# Changing a nanobody against a DUF1036 protein, residue by residue

The target is a DUF1036 domain-containing protein from Bacillales, possibly just one domain of it. Its binding site is made of β-strands and nearby loops. The binder is a 126-residue nanobody (VHH).

Target sequence: MPFKFRNETNLTVWLAAAFYDPTCSSKWRKQGWFRMAPGQIITLWPGPATYSDVYFFARDTNETRKWEGNEYNVVLPLGYMGFSNGLEYYFDRCWGDPNTEPNKIRRGLIGIRATADDFTYPIR

Starting binder: EVQLQASGGGLVQAGGSLRLSCAASGRTSGLGAMAWFRQAPGKEREFVTAINLKGGQTSYTDSVKGRFTISRDNAKNTVYLEMNSLKPEDTAVYYCATTRGRSFPPFYLDDIYNYWGQGTQVTVSS

Numbering is sequential along each chain, with no antibody scheme applied. The target's strands contribute aromatic Trp28, Tyr55 and Tyr72, nonpolar Val74 and Val75, polar Asn73, and charged Lys30, Asp53, Glu71, Arg106 and Arg113. Its loops add Ser26, Asn70, Trp95 and Gly96. The starting binder meets the target through its third hypervariable loop, CDR3, where every change lies unless stated otherwise.

All structures and binding effects here are computed, and only experiments could confirm them.

## Pro105→Leu/Ile112→Asn

Carrying Pro105→Leu/Ile112→Asn, the binder is predicted to be greatly impaired relative to the starting design. Originally, both side chains rest against target Tyr72 and Trp95, and the backbone of binder Ile112 hydrogen-bonds with target Asn73. The variant cannot be placed reliably. Polar asparagine may suit these aromatic neighbours poorly, but its effect cannot be separated from the leucine's. Neither change is kept.

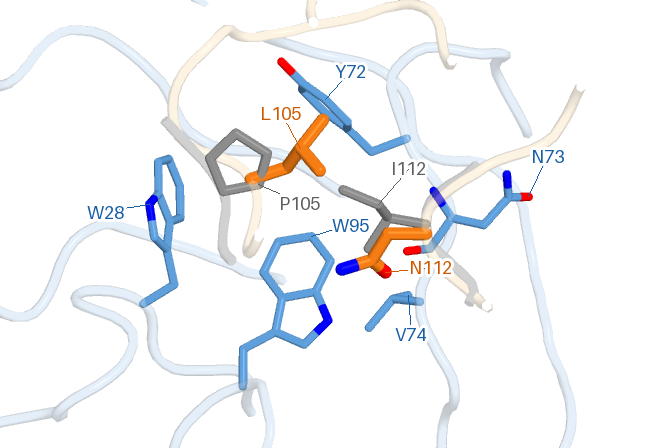
Pro105→Leu/Ile112→Asn is laid onto the earlier pose, with old side chains gray, new ones orange, and target residues, including Tyr72, Asn73 and Trp95, blue. Only one of the repeated predictions is pictured each time, with dashes for its possible hydrogen bonds; a bond that most other predictions lack is treated as absent in the text.

## Pro105→Tyr

One would expect the Pro105→Tyr variant to bind far more weakly than the starting design. The compact proline sits against target Tyr72 and Trp95, whereas tyrosine yields no dependable model of the complex. Its large ring is probably hard to accommodate there, and the change is dropped.

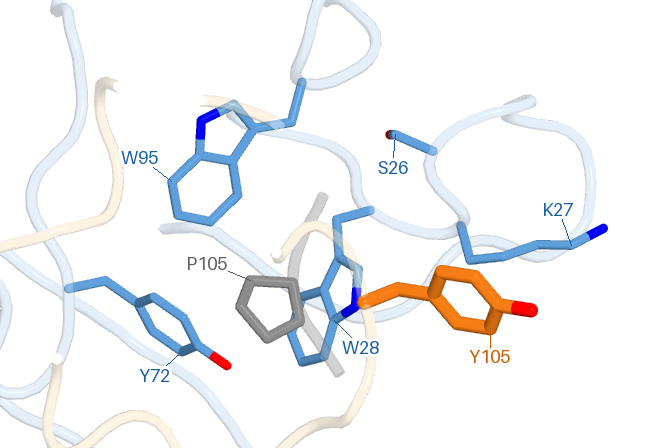
Pro105→Tyr is shown with target Trp28, Tyr72 and Trp95.

## Phe104→Gly/Leu109→Ala

With Phe104→Gly/Leu109→Ala, the binder is predicted to attach less firmly. Binder Phe104 hydrogen-bonds through its backbone to target Trp28, while Leu109 lies against target Trp95 and Gly96. The new contacts are uncertain. Glycine may loosen the loop, and alanine may give up nonpolar contact. The starting design stands.

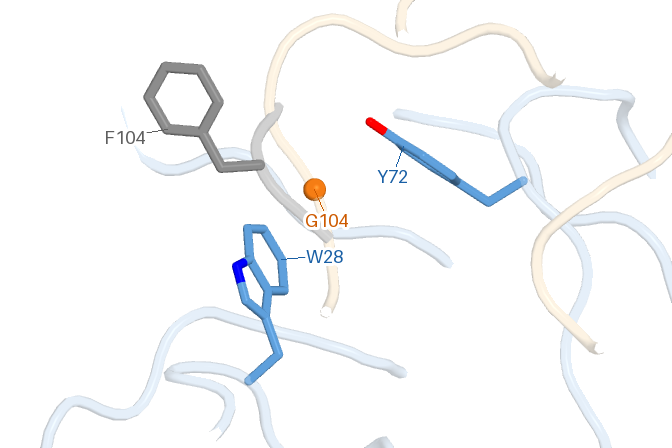
Phe104→Gly is shown with target Trp28 and Tyr72.

## Thr99→Ser/Arg102→Lys/Ser103→Arg

Carrying Thr99→Ser/Arg102→Lys/Ser103→Arg, the binder is impaired in modelled binding. Beforehand, its Thr99 touches target Tyr72, and its Arg102 forms a salt bridge with target Glu71. Its Ser103 nestles against target Trp28 and Tyr55, hydrogen-bonding to Asp53 and Tyr55. No trustworthy arrangement emerges afterwards. Arginine may be too large for the serine's place, though any of the changes could contribute, and all are dropped.

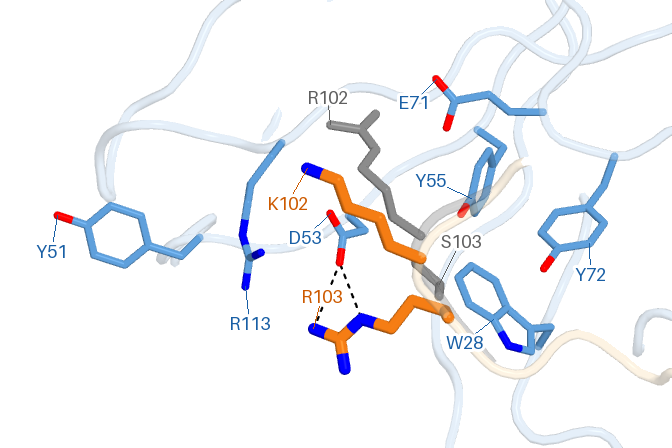
Arg102→Lys/Ser103→Arg is shown with target Trp28, Asp53, Tyr55 and Glu71.

## Asp111→Glu

One would expect the Asp111→Glu variant to bind more tightly than the starting design. Aspartate touches target Val75, and its backbone hydrogen-bonds to target Arg106. Glutamate keeps these contacts, also meets target Val74, and hydrogen-bonds to target Trp95 and the Val75 backbone. The charge is the same, so the extra methylene probably helps by bringing the carboxylate within reach of its partners. Binder Asn114 also gains a hydrogen bond to the backbone of target Asn70. This becomes the best design so far.

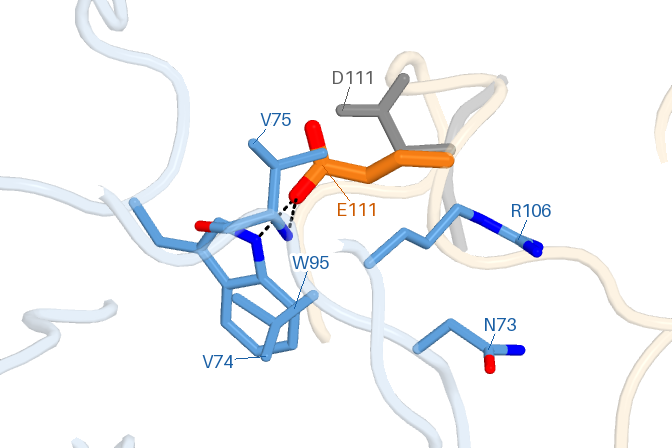
Asp111→Glu is shown with target Val74, Val75, Trp95 and Arg106.

## Gly101→Phe

With Gly101→Phe, the binder is predicted to attach far less firmly than the best design so far. Glycine only grazes target Tyr55, Glu71 and Tyr72, and the variant has no reliable placement. Light contact need not mean spare room: the loop may require glycine's small size or its unusual backbone angles. Glycine stays.

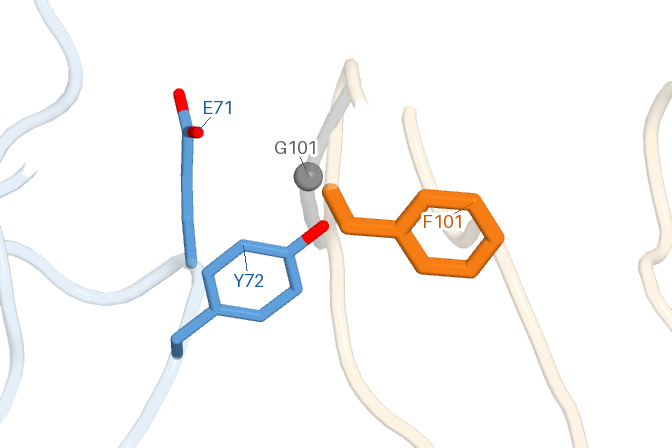
Gly101→Phe is shown with target Glu71 and Tyr72.

## Gly32→Ser/Pro105→Val

Carrying Gly32→Ser/Pro105→Val, the binder improves in predicted binding. Position 32, in CDR1, goes from no steady contact to brushing target Tyr72. Valine retains proline's contacts with target Tyr72 and Trp95 and adds Trp28, suggesting that a small branched side chain fits this aromatic cluster well. Neither change is tested alone, however.

Elsewhere, the backbone of binder Gly101 gains a hydrogen bond to target Tyr72, and binder Arg102 meets target Asp53, while binder Arg102 and Asn114 give up hydrogen bonds. Both changes are carried forward with Glu111.

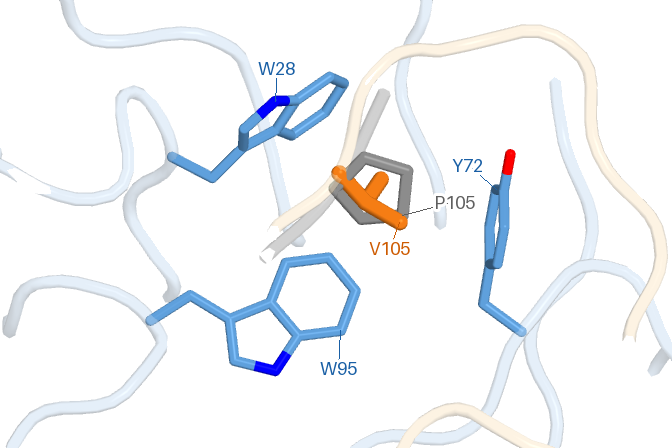
Pro105→Val is shown with target Trp28, Tyr72 and Trp95.

## Ser103→Gly

One would expect the Ser103→Gly variant to bind far more weakly than the best design so far. Serine's packing against target Trp28 and Tyr55 disappears, as do its hydrogen bonds to target Asp53 and Tyr55. Only its backbone bond to target Tyr72 remains, and binder Arg102 loses contact with target Asp53. In this version of the loop, those losses apparently go uncompensated, and the variant is set aside.

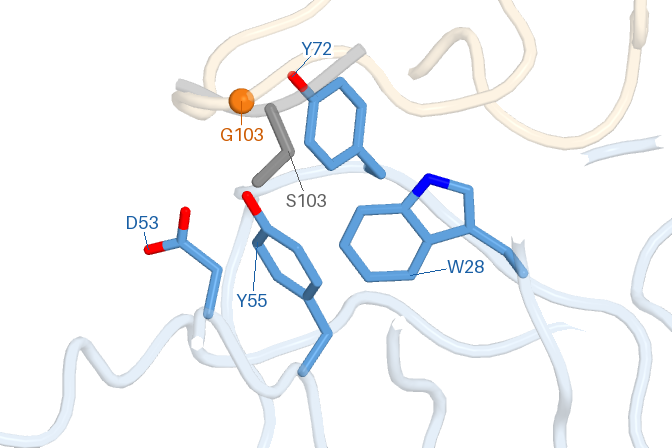
Ser103→Gly is shown with target Trp28, Asp53, Tyr55 and Tyr72.

## Arg100→Leu/Ser103→Met

With Arg100→Leu/Ser103→Met, the binder is expected to attach much less firmly. Its Arg100 had lain against target Asn70 and Glu71 and paired backbones with Tyr72. How the variant sits is unresolved. Methionine lacks the hydroxyl that serine offers target Asp53 and Tyr55 and may crowd them, though leucine could also matter. Neither is kept.

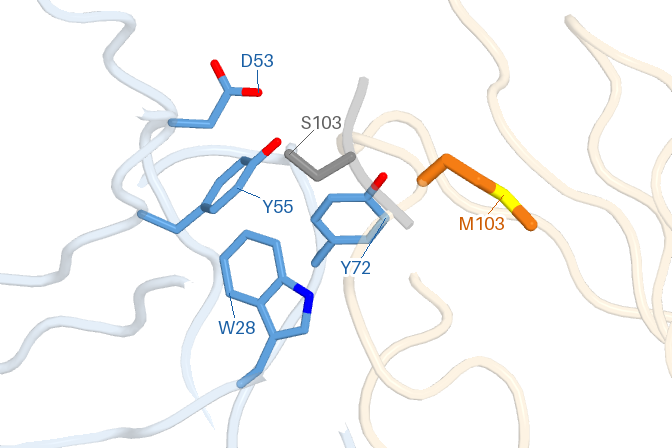
Ser103→Met is laid onto the earlier pose beside target Trp28, Asp53, Tyr55 and Tyr72.

## Leu109→Tyr

Carrying Leu109→Tyr, the binder is severely impaired in computed binding. Leucine covers target Trp95 and Gly96, but the tyrosine variant is modelled too uncertainly to assign contacts. A longer, rigid side chain with a polar tip may fit this target loop less well. Leucine stays.

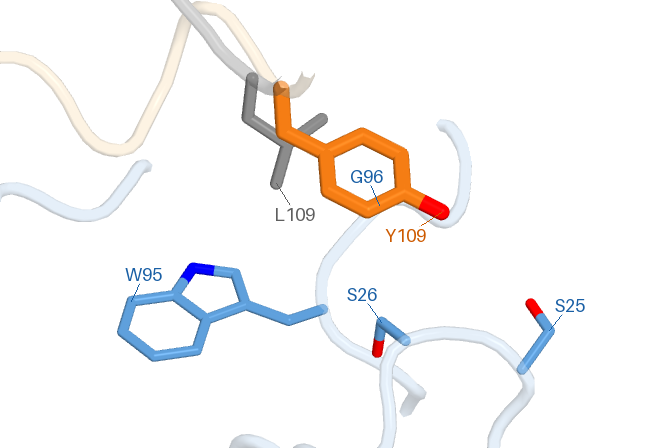
Leu109→Tyr is shown with target Ser26, Trp95 and Gly96.

## Thr99→Ser/Gly101→Ala

One would expect the Thr99→Ser/Gly101→Ala variant to bind much more weakly. Both original residues hydrogen-bond with target Tyr72, threonine through its side chain and glycine through its backbone. The variant finds no convincing position and is dropped. Taken with the phenylalanine result, this suggests that even a methyl group is unwelcome at binder position 101, although the serine may share responsibility.

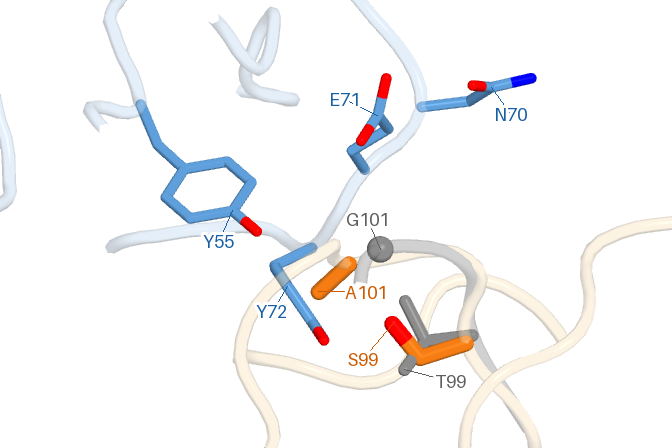
Thr99→Ser/Gly101→Ala is laid onto the earlier pose beside target Tyr55, Asn70, Glu71 and Tyr72.

## Ser103→Thr/Val105→Ala/Glu111→Asp

With Ser103→Thr/Val105→Ala/Glu111→Asp, the binder is predicted to attach far less firmly. Threonine touches target Asp53 but loses serine's hydrogen bond to it, along with the packing against target Trp28 and Tyr55. Alanine keeps target Tyr72 but loses Trp28 and Trp95. Aspartate still bonds to target Trp95 but no longer reaches Val74 or bonds to the Val75 backbone. Together these losses seem to outweigh hydrogen bonds gained elsewhere, and none of the changes is kept.

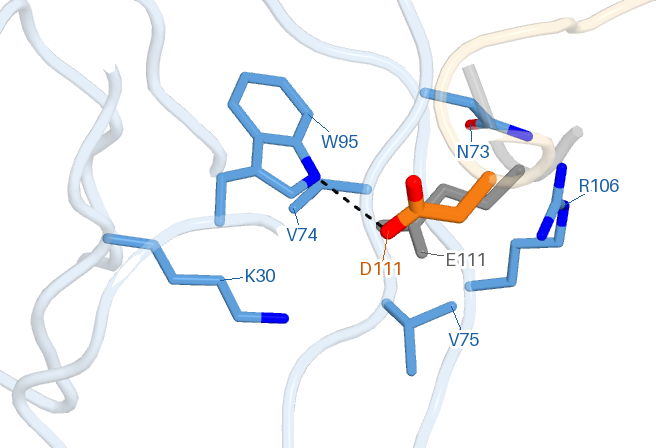
Glu111→Asp is shown with target Val74, Val75, Trp95 and Arg106.

## Tyr108→Arg/Asp110→Arg/Glu111→Ser

Carrying Tyr108→Arg/Asp110→Arg/Glu111→Ser, the binder is predicted to be greatly impaired. Its Tyr108 and Asp110 only skim target Ser26 and Arg106, respectively, whereas its Glu111 engages target Val74, Val75 and Trp95. The new contacts cannot be established. Serine is probably too short to replace glutamate, and added positive charge may be repelled by target Lys30 and Arg106. The variant is discarded.

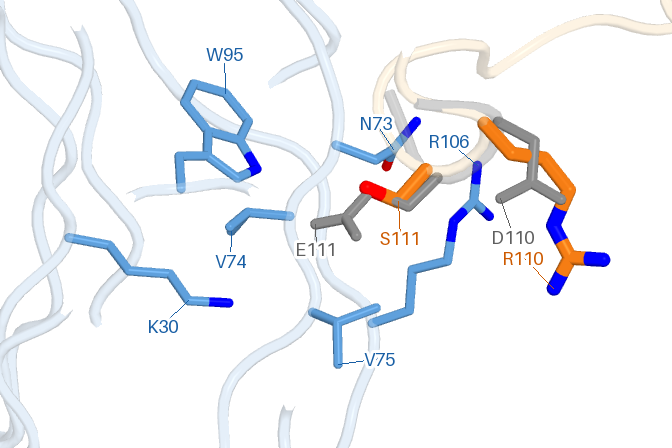
Asp110→Arg/Glu111→Ser is laid onto the earlier pose beside target Lys30, Val75, Trp95 and Arg106.

## Thr99→Ala/Ser103→Gly/Phe104→Asp

One would expect the Thr99→Ala/Ser103→Gly/Phe104→Asp variant to bind more tightly than the best design so far. Alanine still touches target Tyr72, without threonine's hydrogen bond. Glycine loses serine's side-chain contacts but keeps the backbone bonds to target Tyr55 and Tyr72. Aspartate preserves phenylalanine's backbone bond to target Trp28. Binder Ser32 and the Ile112 backbone gain hydrogen bonds to target Tyr72 and Asn73, respectively, while binder Arg100 leaves target Asn70.

Recall that Ser103→Gly alone is strongly unfavorable and loses the backbone bond to target Tyr55. Its companions may let the loop settle differently, though the contacts do not fully explain the reversal. All three changes are carried forward.

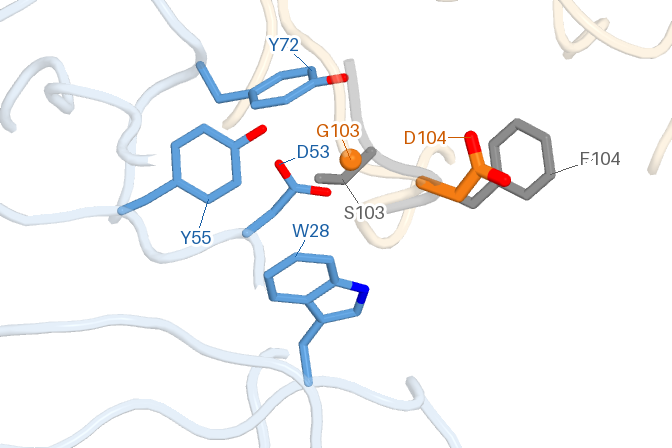
Ser103→Gly/Phe104→Asp is shown with target Trp28, Asp53, Tyr55 and Tyr72.

## Gly101→Lys

With Gly101→Lys, the binder is expected to attach far less firmly than the best design so far. Glycine's backbone hydrogen-bonds to target Tyr72, while lysine gives no credible complex, despite the opposite charge on nearby target Glu71. Size or backbone geometry again seems the likely obstacle, and glycine is retained.

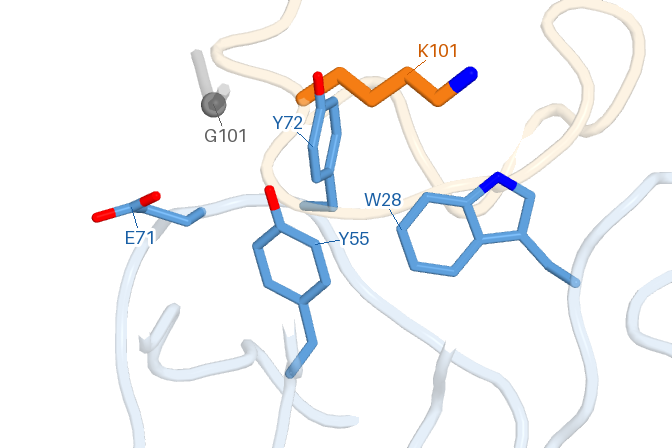
Gly101→Lys is laid onto the earlier pose beside target Trp28, Tyr55, Glu71 and Tyr72.

## Val105→Phe/Asn114→Tyr

Carrying Val105→Phe/Asn114→Tyr, the binder is greatly impaired in modelled binding. Like valine, phenylalanine touches target Trp28, Tyr55, Tyr72 and Trp95. Tyrosine settles against target Asn70, Asn73 and Gly108, whereas asparagine made only glancing contacts. Binder Glu111 even gains a salt bridge with target Lys30.

However, binder Arg100 loses its backbone pairing with target Tyr72, and binder Pro106 leaves target Trp28 and Trp95. The added bulk may displace the loop at a cost that new contacts do not repay. Both changes are dropped.

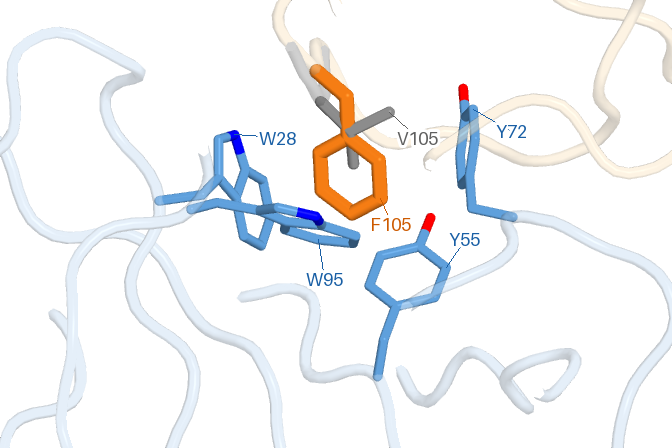
Val105→Phe is shown with target Trp28, Tyr55, Tyr72 and Trp95.

## Pro106→Gly/Ile112→Leu

One would expect the Pro106→Gly/Ile112→Leu variant to bind far more weakly. Proline's packing against target Ser26, Trp28 and Trp95 gives way to a backbone bond with Ser26. Leucine keeps most of isoleucine's contacts but makes less backbone bonding to target Asn73. Polar contacts shift elsewhere, with binder Arg102 gaining a salt bridge to target Glu71 and binder Gly101 losing its bond to target Tyr72. Losing proline's surface and rigidity is a plausible cause, but it is not isolated. Neither change is kept.

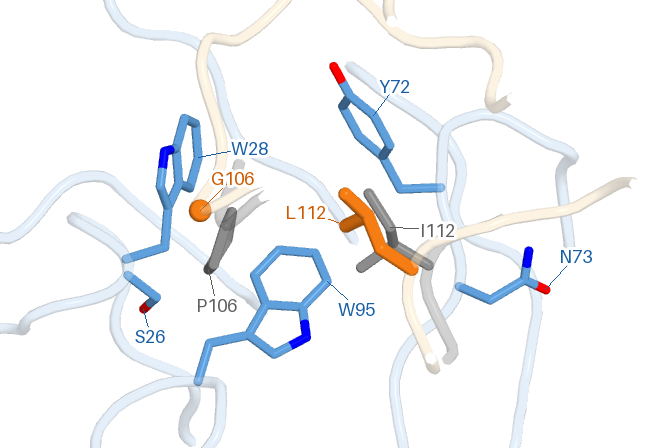
Pro106→Gly/Ile112→Leu is shown with target Ser26, Trp28, Tyr72, Asn73 and Trp95.

## Tyr113→Trp

With Tyr113→Trp, the binder is predicted to attach less firmly. The residue keeps its backbone bond to target Arg106 and adds one to target Asn73, while binder Ile112 loses a backbone bond to that asparagine. Binder Arg100 and Asn114 also gain contacts, so the contacts do not explain the decline. Tyrosine stays.

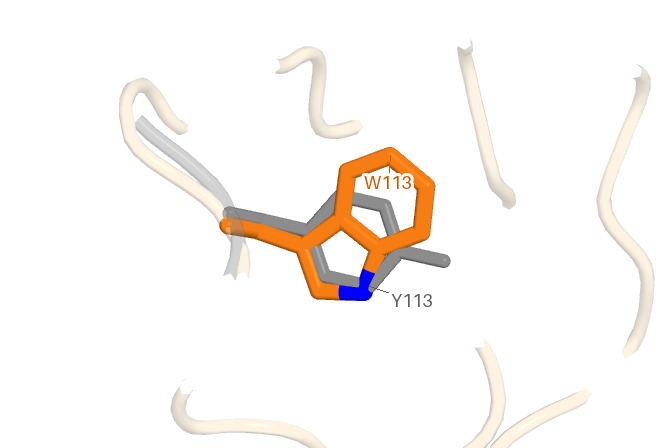
Tyr113→Trp is shown with no target residue near enough to draw.

## The final design

The best design overall comes from the Thr99→Ala/Ser103→Gly/Phe104→Asp variant, which also carries Gly32→Ser, Pro105→Val and Asp111→Glu. It is predicted to bind far better than the starting design, and its interface is modelled with confidence.

Final binder: EVQLQASGGGLVQAGGSLRLSCAASGRTSGLSAMAWFRQAPGKEREFVTAINLKGGQTSYTDSVKGRFTISRDNAKNTVYLEMNSLKPEDTAVYYCATARGRGDVPFYLDEIYNYWGQGTQVTVSS

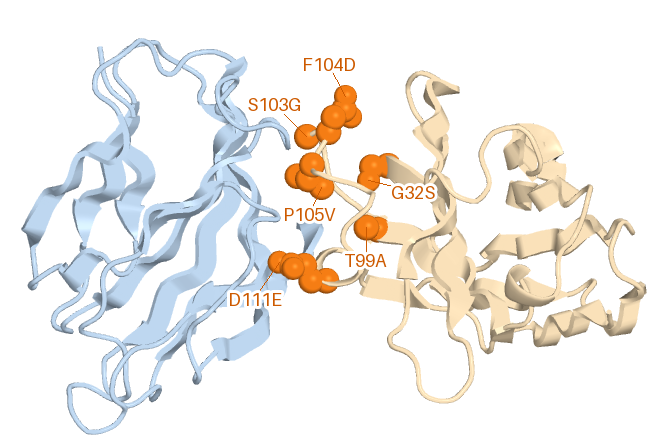
The final complex has the target in pale blue and the binder in pale orange, with side chains that differ from the start as orange spheres.

## What this target wants from a binder

The predictions favor aliphatic side chains against the target's aromatic cluster of Trp28, Tyr55, Tyr72 and Trp95, supplied by binder Val105, Pro106, Leu109 and Ile112. At binder position 111 they prefer glutamate to aspartate, probably for its reach toward target Val74 and the Val75 backbone.

They also favor a CDR3 backbone lying close to the target. Binder residues 100 to 104 hydrogen-bond through their backbone to target Tyr72, Tyr55 and Trp28, and residues 112 and 113 do so to target Asn73 and Arg106. Binder Ser32 adds a bond to target Tyr72. Glycine is preferred at binder position 101, whereas at 103 it is favored only alongside Ala99 and Asp104. Without them, serine fares best.

On the binder, the predictions argue against a side chain at 101, aromatic rings at 105, tyrosine at 109 and tryptophan at 113. More tentatively, because the evidence comes from combined changes, they discourage bulk at 103, glycine at 106, asparagine at 112 and positive charge at 108 and 110.